User: What is the target?

Expert: It is an anti-sigma factor antagonist from Mycobacteriales, or possibly one domain of it.

User: Here is the target sequence: MTIDNAQPSSLVVLVTRKGSTTVVSVRGVVDLQTAPQLTESIDAVLAENVPTTLIVDLTDVSFLASVGMTVLIEVSRRVADTANFAVVADGPSTKRPMTLMGIDQMITVYTDLDAALAAVPSSGE

The starting binder is this nanobody: EVQLLESGGGEVQPGGSLRLSCAASGFTFSDYAMSWYRQAPGKQREWVSIIFPTGSTFYAESVKGRFTISRDNAKNTLYLQMSSLRAEDTAVYYCARFASLGGSGSGGGGDVYWGQGTLVTVKP

Predicted complex (target, then binder):
């Protein structure tokens, strides 16, 4: 075991349920190594019950690789008929790469969580 | 090995039409979302359209109503039908396969793969 084996990336996912809204808060790096953990966390949320509104908050994400964007698009498609879906992202590590790949034209992106919570219709979708 | 080969670019007058094709190989084509991007000289690459395995499609606002994305899974081919072309549509158009965690056994399902591009020129 060597110190050079320190993880180059890590991810922490926290799920908060607020009535019919679920917020998946993500911290750290979303890349090929960590994206499965993000997928598993979201899968667990949806398997327990599908919320009326699902928000993935990337505020504390320091790096978002293209595989992470694919996860977000796939979640959006999966819940399109059953839930409102939005992402919170702001800054150069998340919103900028999403804009460059056109993700913000495929899914709804807000710059802060309060905006996402206020703008999403309460009557489910 | 993943390969994406675009064709169909060329010169066209404003208001004209072109159909782009992208021949794909080296992966299970029907499992992946496929997309078109474009890059004008000196500009950032921008997203144009995407089609999902289910057949669902999405378009950038600048091309809605003028471009149609489609796929033929039996031929492993992605298409972009462009009509009502404008000078601002001049760009190199790229076929892209989106990253997927489910892309088992093939060229890194976790990465976006890009073709080499095909040039579309809409003359003034």
């Amino acid at each position: 075991m060597t110190i050079d084996n320190a993880q180059p990336s890590s991810l922490v996912v926290l799920v908060t349920r607020k009535g019919s809204t679920t917020v998946v808060s993500v911290r750290g790096v979303v890349d090929l190594q960590t994206a499965p953990q993000l997928t598993e966390s979201i899968d667990a949320v949806l398997a327990e019950n599908v919320p009326t509104t699902l928000i993935v908050d990337l505020t504390d994400v320091s790096f978002l690789a293209s595989v992470g964007m694919t996860v977000l698009i796939e979640v959006s498609r999966r819940v399109a008929d059953t839930a409102n879906f939005a992402v919170v992202a702001d800054g150069p590590s998340t919103k900028r790469p999403m804009t460059l790949m056109g993700i913000d034209q495929m899914i709804t992106v807000y710059t802060d969580l309060d905006a996402a919570l206020a703008a999403v219709p309460s009557s489910g979708e | 090995e993943v390969q994406l080969l675009e064709s169909g670019g060329g010169e066209v007058q404003p208001g004209g039409s072109l159909r782009l094709s992208c021949a794909a190989s080296g992966f299970t084509f029907s499992d992946y979302a496929m997309s078109w991007y474009r890059q004008a000289p000196g500009k950032q690459r921008e997203w144009v359209s995407i089609i999902f395995p289910t057949g669902s499609t999405f378009y950038a606002e600048s091309v809605k109503g003028r471009f149609t994305i489609s796929r033929d899974n039996a031929k492993n081919t992605l298409y972009l039908q462009m009509s009502s072309l404008r000078a601002e549509d001049t760009a190199v158009y790229y076929c892209a396969r989106f990253a997927s965690l489910g892309g088992s056994g093939s060229g890194g399902g976790g990465d976006v793969y890009w073709g080499q591009g095909t040039l579309v020129t809409v003359k003034p």

Where do they meet?

Expert: At a mostly helical site. Numbering sequentially along each chain, the binder's CDR3 lies against target residues including A35, V67 and I103, its CDR2 meets target I73 and M106, and its framework covers target M101, Q105 and M106. All structures and binding outcomes here come from computation, not measurement.

User: Is F52Y+T54I in the binder harmful or helpful?

Expert: Very harmful, the prediction suggests. In CDR2, F52 rests on target I73, while T54 has no lasting contact. The variant cannot be placed reliably on the target, and neither change can be blamed alone.

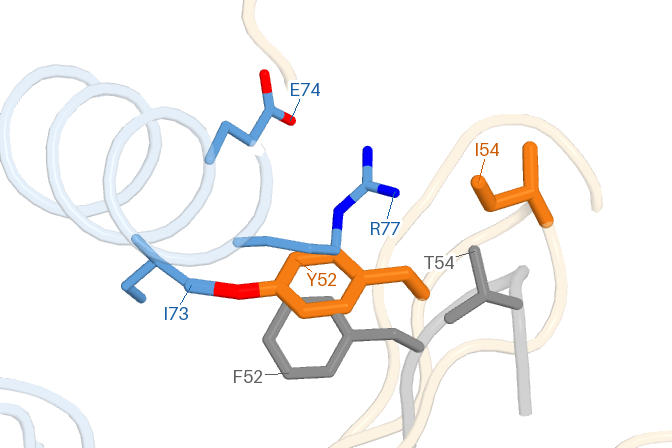
F52Y+T54I near target I73, E74 and R77, with old side chains gray, new ones orange and target residues blue. The close-ups each come from a single predicted structure, whose polar contacts are dashed; only those that persist from model to model count as bonds in the text.

User: Does the S100G+L101F variant still hold onto the target as well as before?

Expert: No, it is predicted to hold on less well. In CDR3, L101 nestles against target A35, P36, V67 and V71, whereas F101 meets target L32 and V67 in a shifted pose. G100 grazes that pair, where S100 has no steady partner. The ring may fit poorly, though glycine could also loosen the loop.

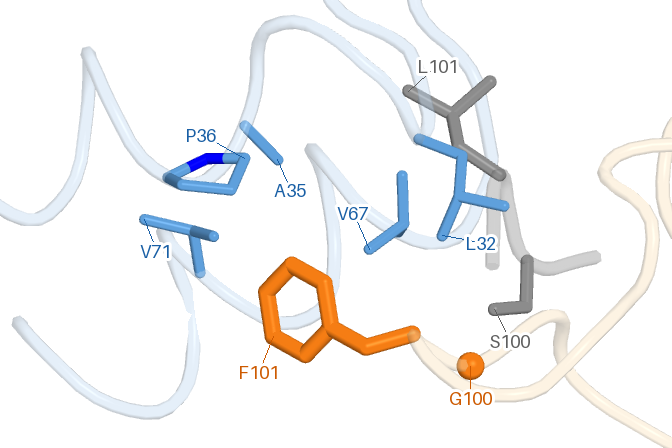
S100G+L101F near target L32, A35, P36, V67 and V71, with the old binder overlaid on the new pose.

User: Is binding gained or reduced with V112Y?

Expert: Sharply reduced, as modelled. V112 in CDR3 leans on target M101, and with tyrosine no dependable pose emerges. A large ring probably lacks room there.

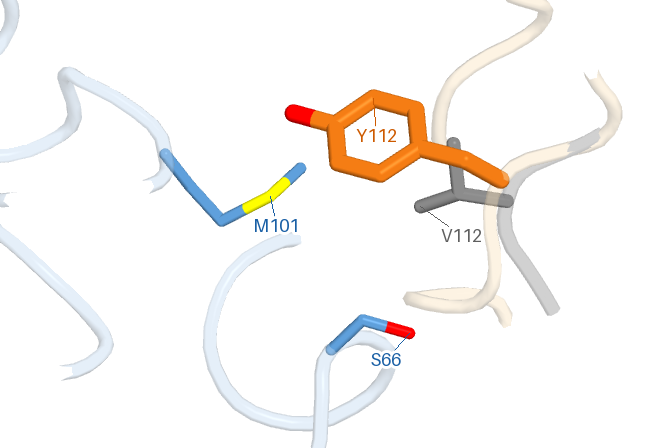
V112Y overlaid on the earlier pose, beside target S66 and M101.

User: Is binding lost with F52G?

Expert: Yes, predicted binding declines steeply. Glycine removes the ring that covers target I73, and the binder's placement becomes uncertain, suggesting that this hydrophobic contact anchors CDR2.

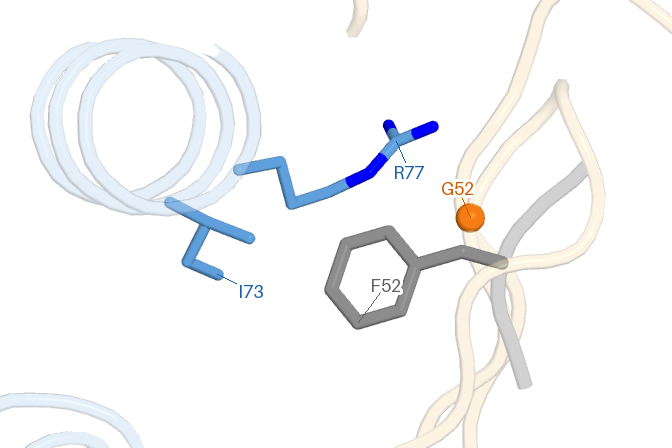
F52G beside target I73 and R77.

User: Following T54D, how does the binder compare with the parent, the best design so far?

Expert: It is predicted to bind better, and becomes the new parent. Threonine has no steady partner, but aspartate forms a salt bridge with target R77. The paired charges likely explain the gain.

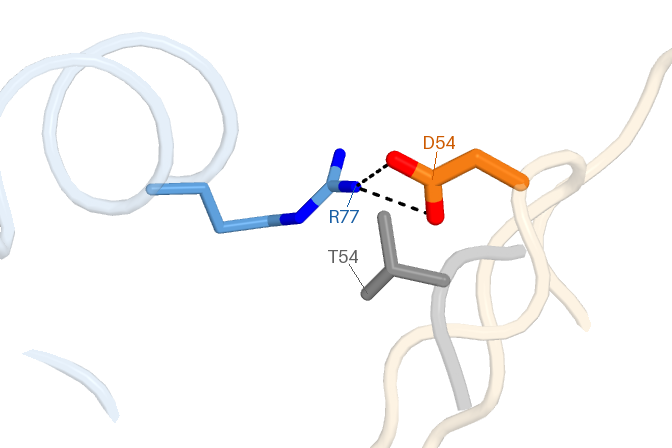
T54D beside target R77.

User: Does the G110E+V112T variant show enhanced affinity over that parent?

Expert: No, computed affinity is diminished. In CDR3, G110 skims target L32, S66 and V67, while E110 brushes only the first. T112 retains little of valine's packing on target M101. Contacts also rearrange elsewhere, with binder F58 leaving target R77, so the cause is hard to isolate.

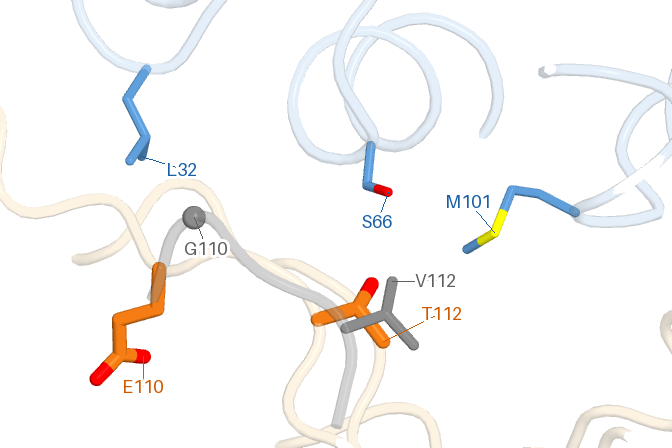
G110E+V112T near target L32, S66 and M101.

User: Is G110M harmful or helpful?

Expert: Harmful, going by the prediction. Glycine's light contacts disappear and methionine finds no stable replacement, although binder L101 gains target V71. The loop may need glycine's small size or flexibility here, but the contacts don't settle it.

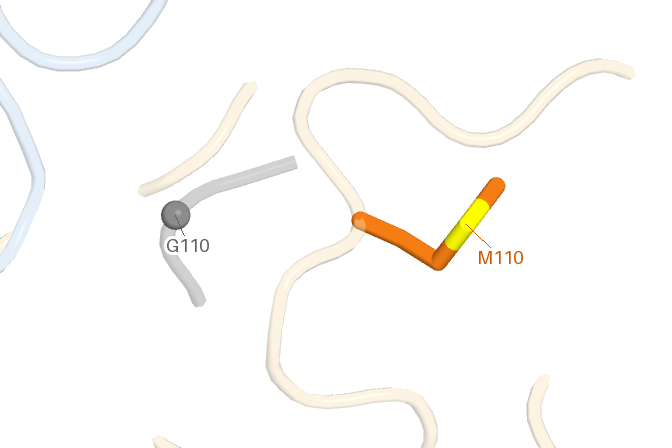
G110M, with the old binder overlaid on the new pose and no target residue near enough to draw.

User: Does the F58K variant hold on as well as the parent?

Expert: Yes, and even better in the model, so the change is kept. This CDR2 side chain switches from target R77 to target M106. Lysine's long hydrocarbon stem can lie against methionine while its charge stays exposed to water, which may account for the benefit.

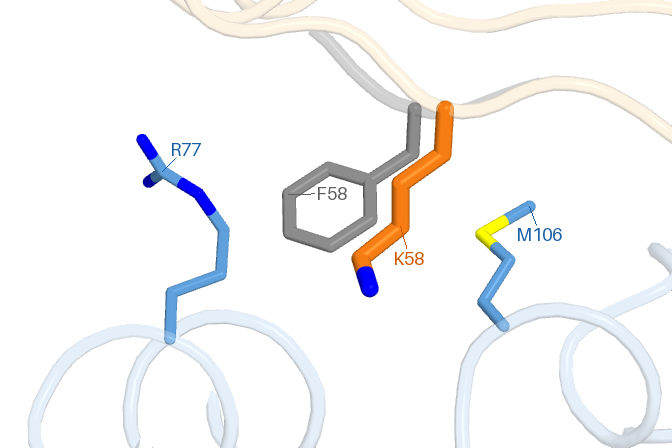
F58K near target R77 and M106.

User: Is binding gained or reduced with F52A+A99V?

Expert: Greatly reduced, by prediction. In the parent, F52 touches target I73 and R77, while A99 in CDR3 sits against target S66 and V67 and hydrogen-bonds through its backbone to target T70. The variant has no trustworthy pose. Losing the ring echoes F52G, though valine may contribute.

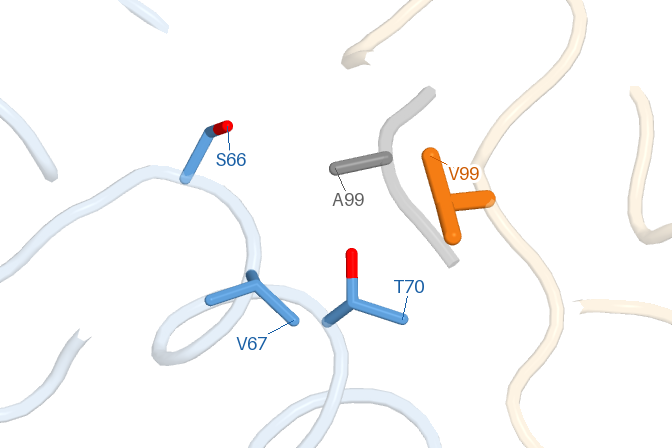
A99V beside target S66, V67 and T70.

User: Is binding lost with A33L+A99P?

Expert: No, a gain is predicted, and both changes join the parent. In CDR1, L33 reaches target T70 and I73, where alanine has no steady contact. P99 keeps the contacts of A99 and may stiffen the loop. Binder I50, S56 and K58 also add contacts with target I73, R77 and M106, respectively. Credit belongs to the pair.

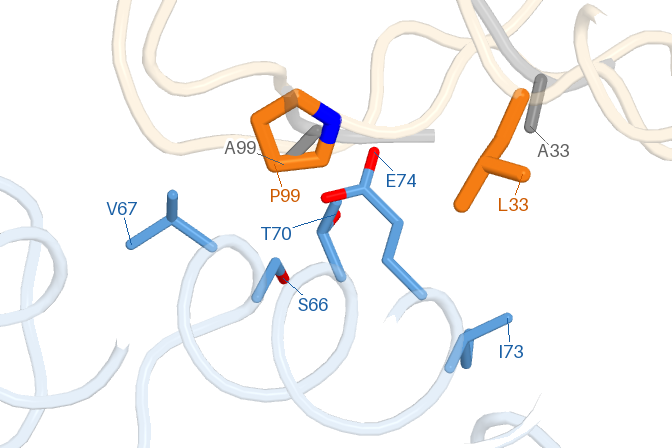
A33L+A99P near target S66, V67, T70, I73 and E74.

User: Does the L101I variant show enhanced affinity over this parent?

Expert: No, expected affinity is comparable, so leucine stays. Isoleucine keeps target A35 and P36 and trades target V67 for V71. This nonpolar patch seems to accept either branched side chain.

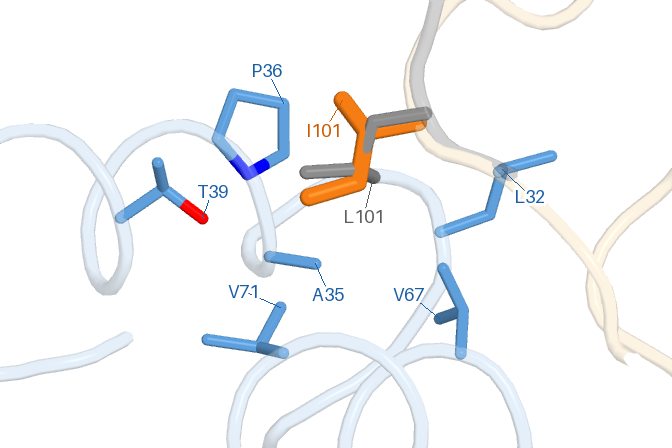
L101I near target A35, P36, V67 and V71.

User: Is I50Y+V112E harmful or helpful?

Expert: Severely harmful, as computed. In CDR2, Y50 retains isoleucine's contacts with target I73 and M106. E112 hydrogen-bonds to target S66 and presses on target M101, both of which the parent's valine only grazes. However, binder L33, S56 and K58 each lose packing. Tyrosine's bulk or a charge beside methionine could be responsible.

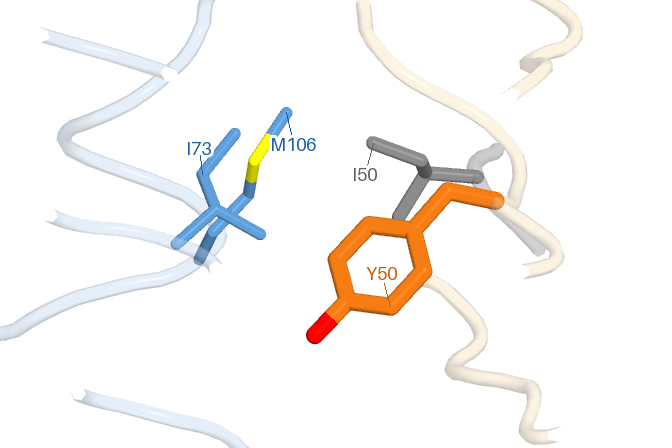
I50Y beside target I73 and M106.

User: Does the F98W+G110L variant still hold on as well?

Expert: Yes, about as well in the prediction, and the parent stands. In CDR3, W98 keeps phenylalanine's contacts with target I73, M101 and I103 and adds target M69. L110 meets target L32 but gives up glycine's backbone hydrogen bond with target V67. Gains and losses may cancel.

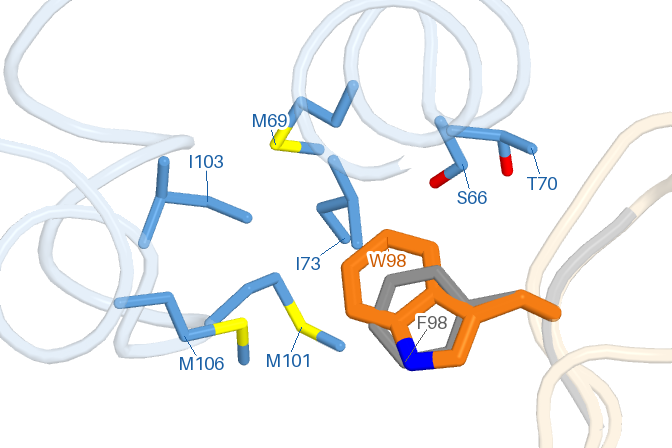
F98W among target M69, I73, M101 and I103.

User: Is binding gained or reduced with F52Y alone?

Expert: Neither; predicted binding is essentially unchanged, so phenylalanine remains. Tyrosine still covers target I73 and R77, adding a hydrogen bond to the former's backbone without evident benefit. This casts suspicion on T54I in the first variant, although that has a different parent.

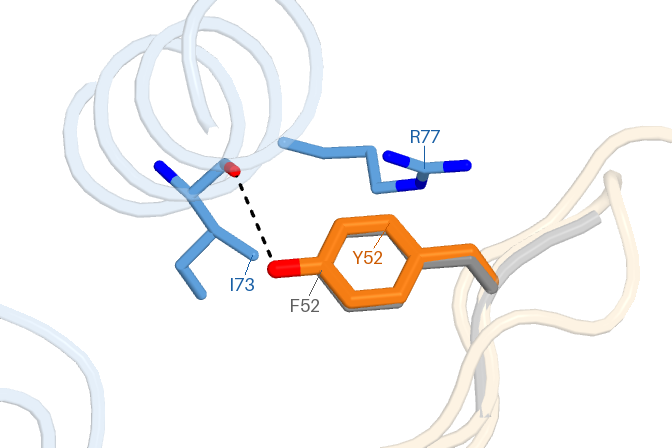
F52Y beside target I73 and R77.

User: Is binding lost with F52W?

Expert: No, it is preserved in the model, though the change is not adopted. Tryptophan likewise keeps target I73 and R77 and adds that backbone hydrogen bond. Having an aromatic ring seems to matter more than which one.

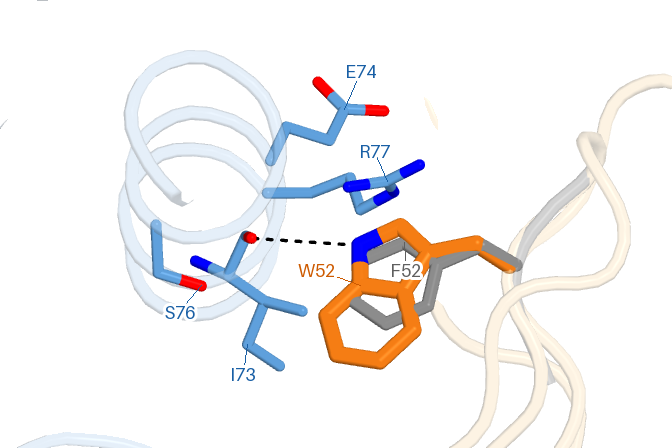
F52W near target I73, E74, S76 and R77.

User: Following P99E, how does the binder compare with the parent?

Expert: It is predicted to bind far worse. Glutamate keeps target V67 and the hydrogen bond to target T70, but no longer packs against target S66. Binder G110 and V112 gain backbone hydrogen bonds to that serine, yet binder S56 loses target R77 and binder K58 loses packing on target M106. A long, charged side chain probably unsettles a spot suited to compact alanine or proline.

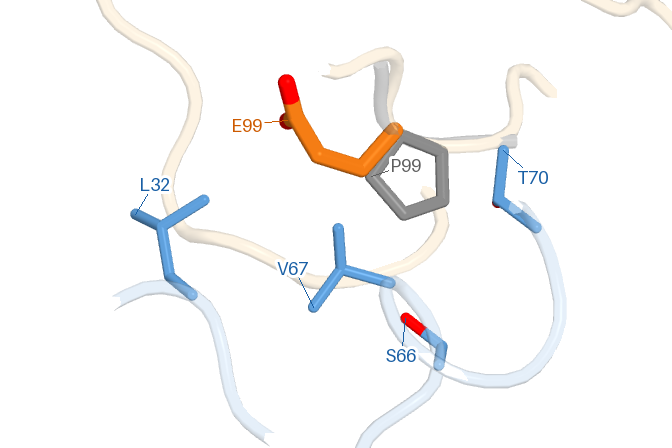
P99E near target L32, S66, V67 and T70.

User: Which design comes out best?

Expert: The one carrying A33L+T54D+F58K+A99P, predicted to bind far better than the start: EVQLLESGGGEVQPGGSLRLSCAASGFTFSDYLMSWYRQAPGKQREWVSIIFPDGSTKYAESVKGRFTISRDNAKNTLYLQMSSLRAEDTAVYYCARFPSLGGSGSGGGGDVYWGQGTLVTVKP

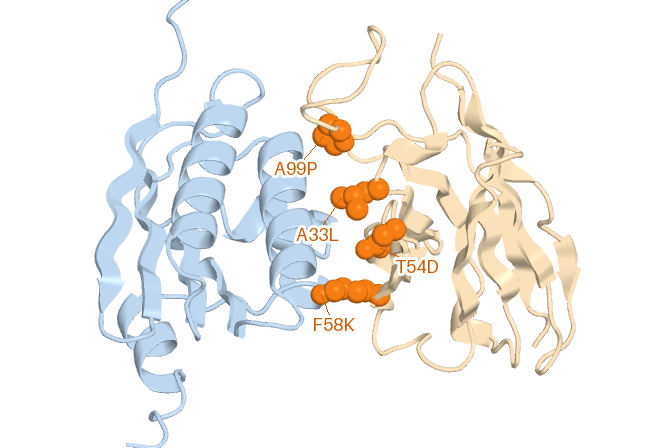
The final complex, with the target pale blue, the binder pale orange and the A33L+T54D+F58K+A99P side chains as orange spheres.

User: What does this target want from a binder?

Expert: The predictions favor hydrophobic cover for target I73, M101, I103 and M106, supplied by binder L33, I50 and F98, an aromatic ring at 52, and framework Y37, W47 and W114. Alongside it, they favor binder D54 and S56 as polar partners for target R77, and binder K58 against target M106.

In CDR3, they prefer a compact residue at 99, leucine or isoleucine at 101, and glycine at 110, whose backbone pairs with target V67. In the binder, they argue against removing the ring at 52, or placing glutamate at 99, methionine at 110 or tyrosine at 112. An extra contact does not by itself improve predicted binding, especially when existing packing is lost.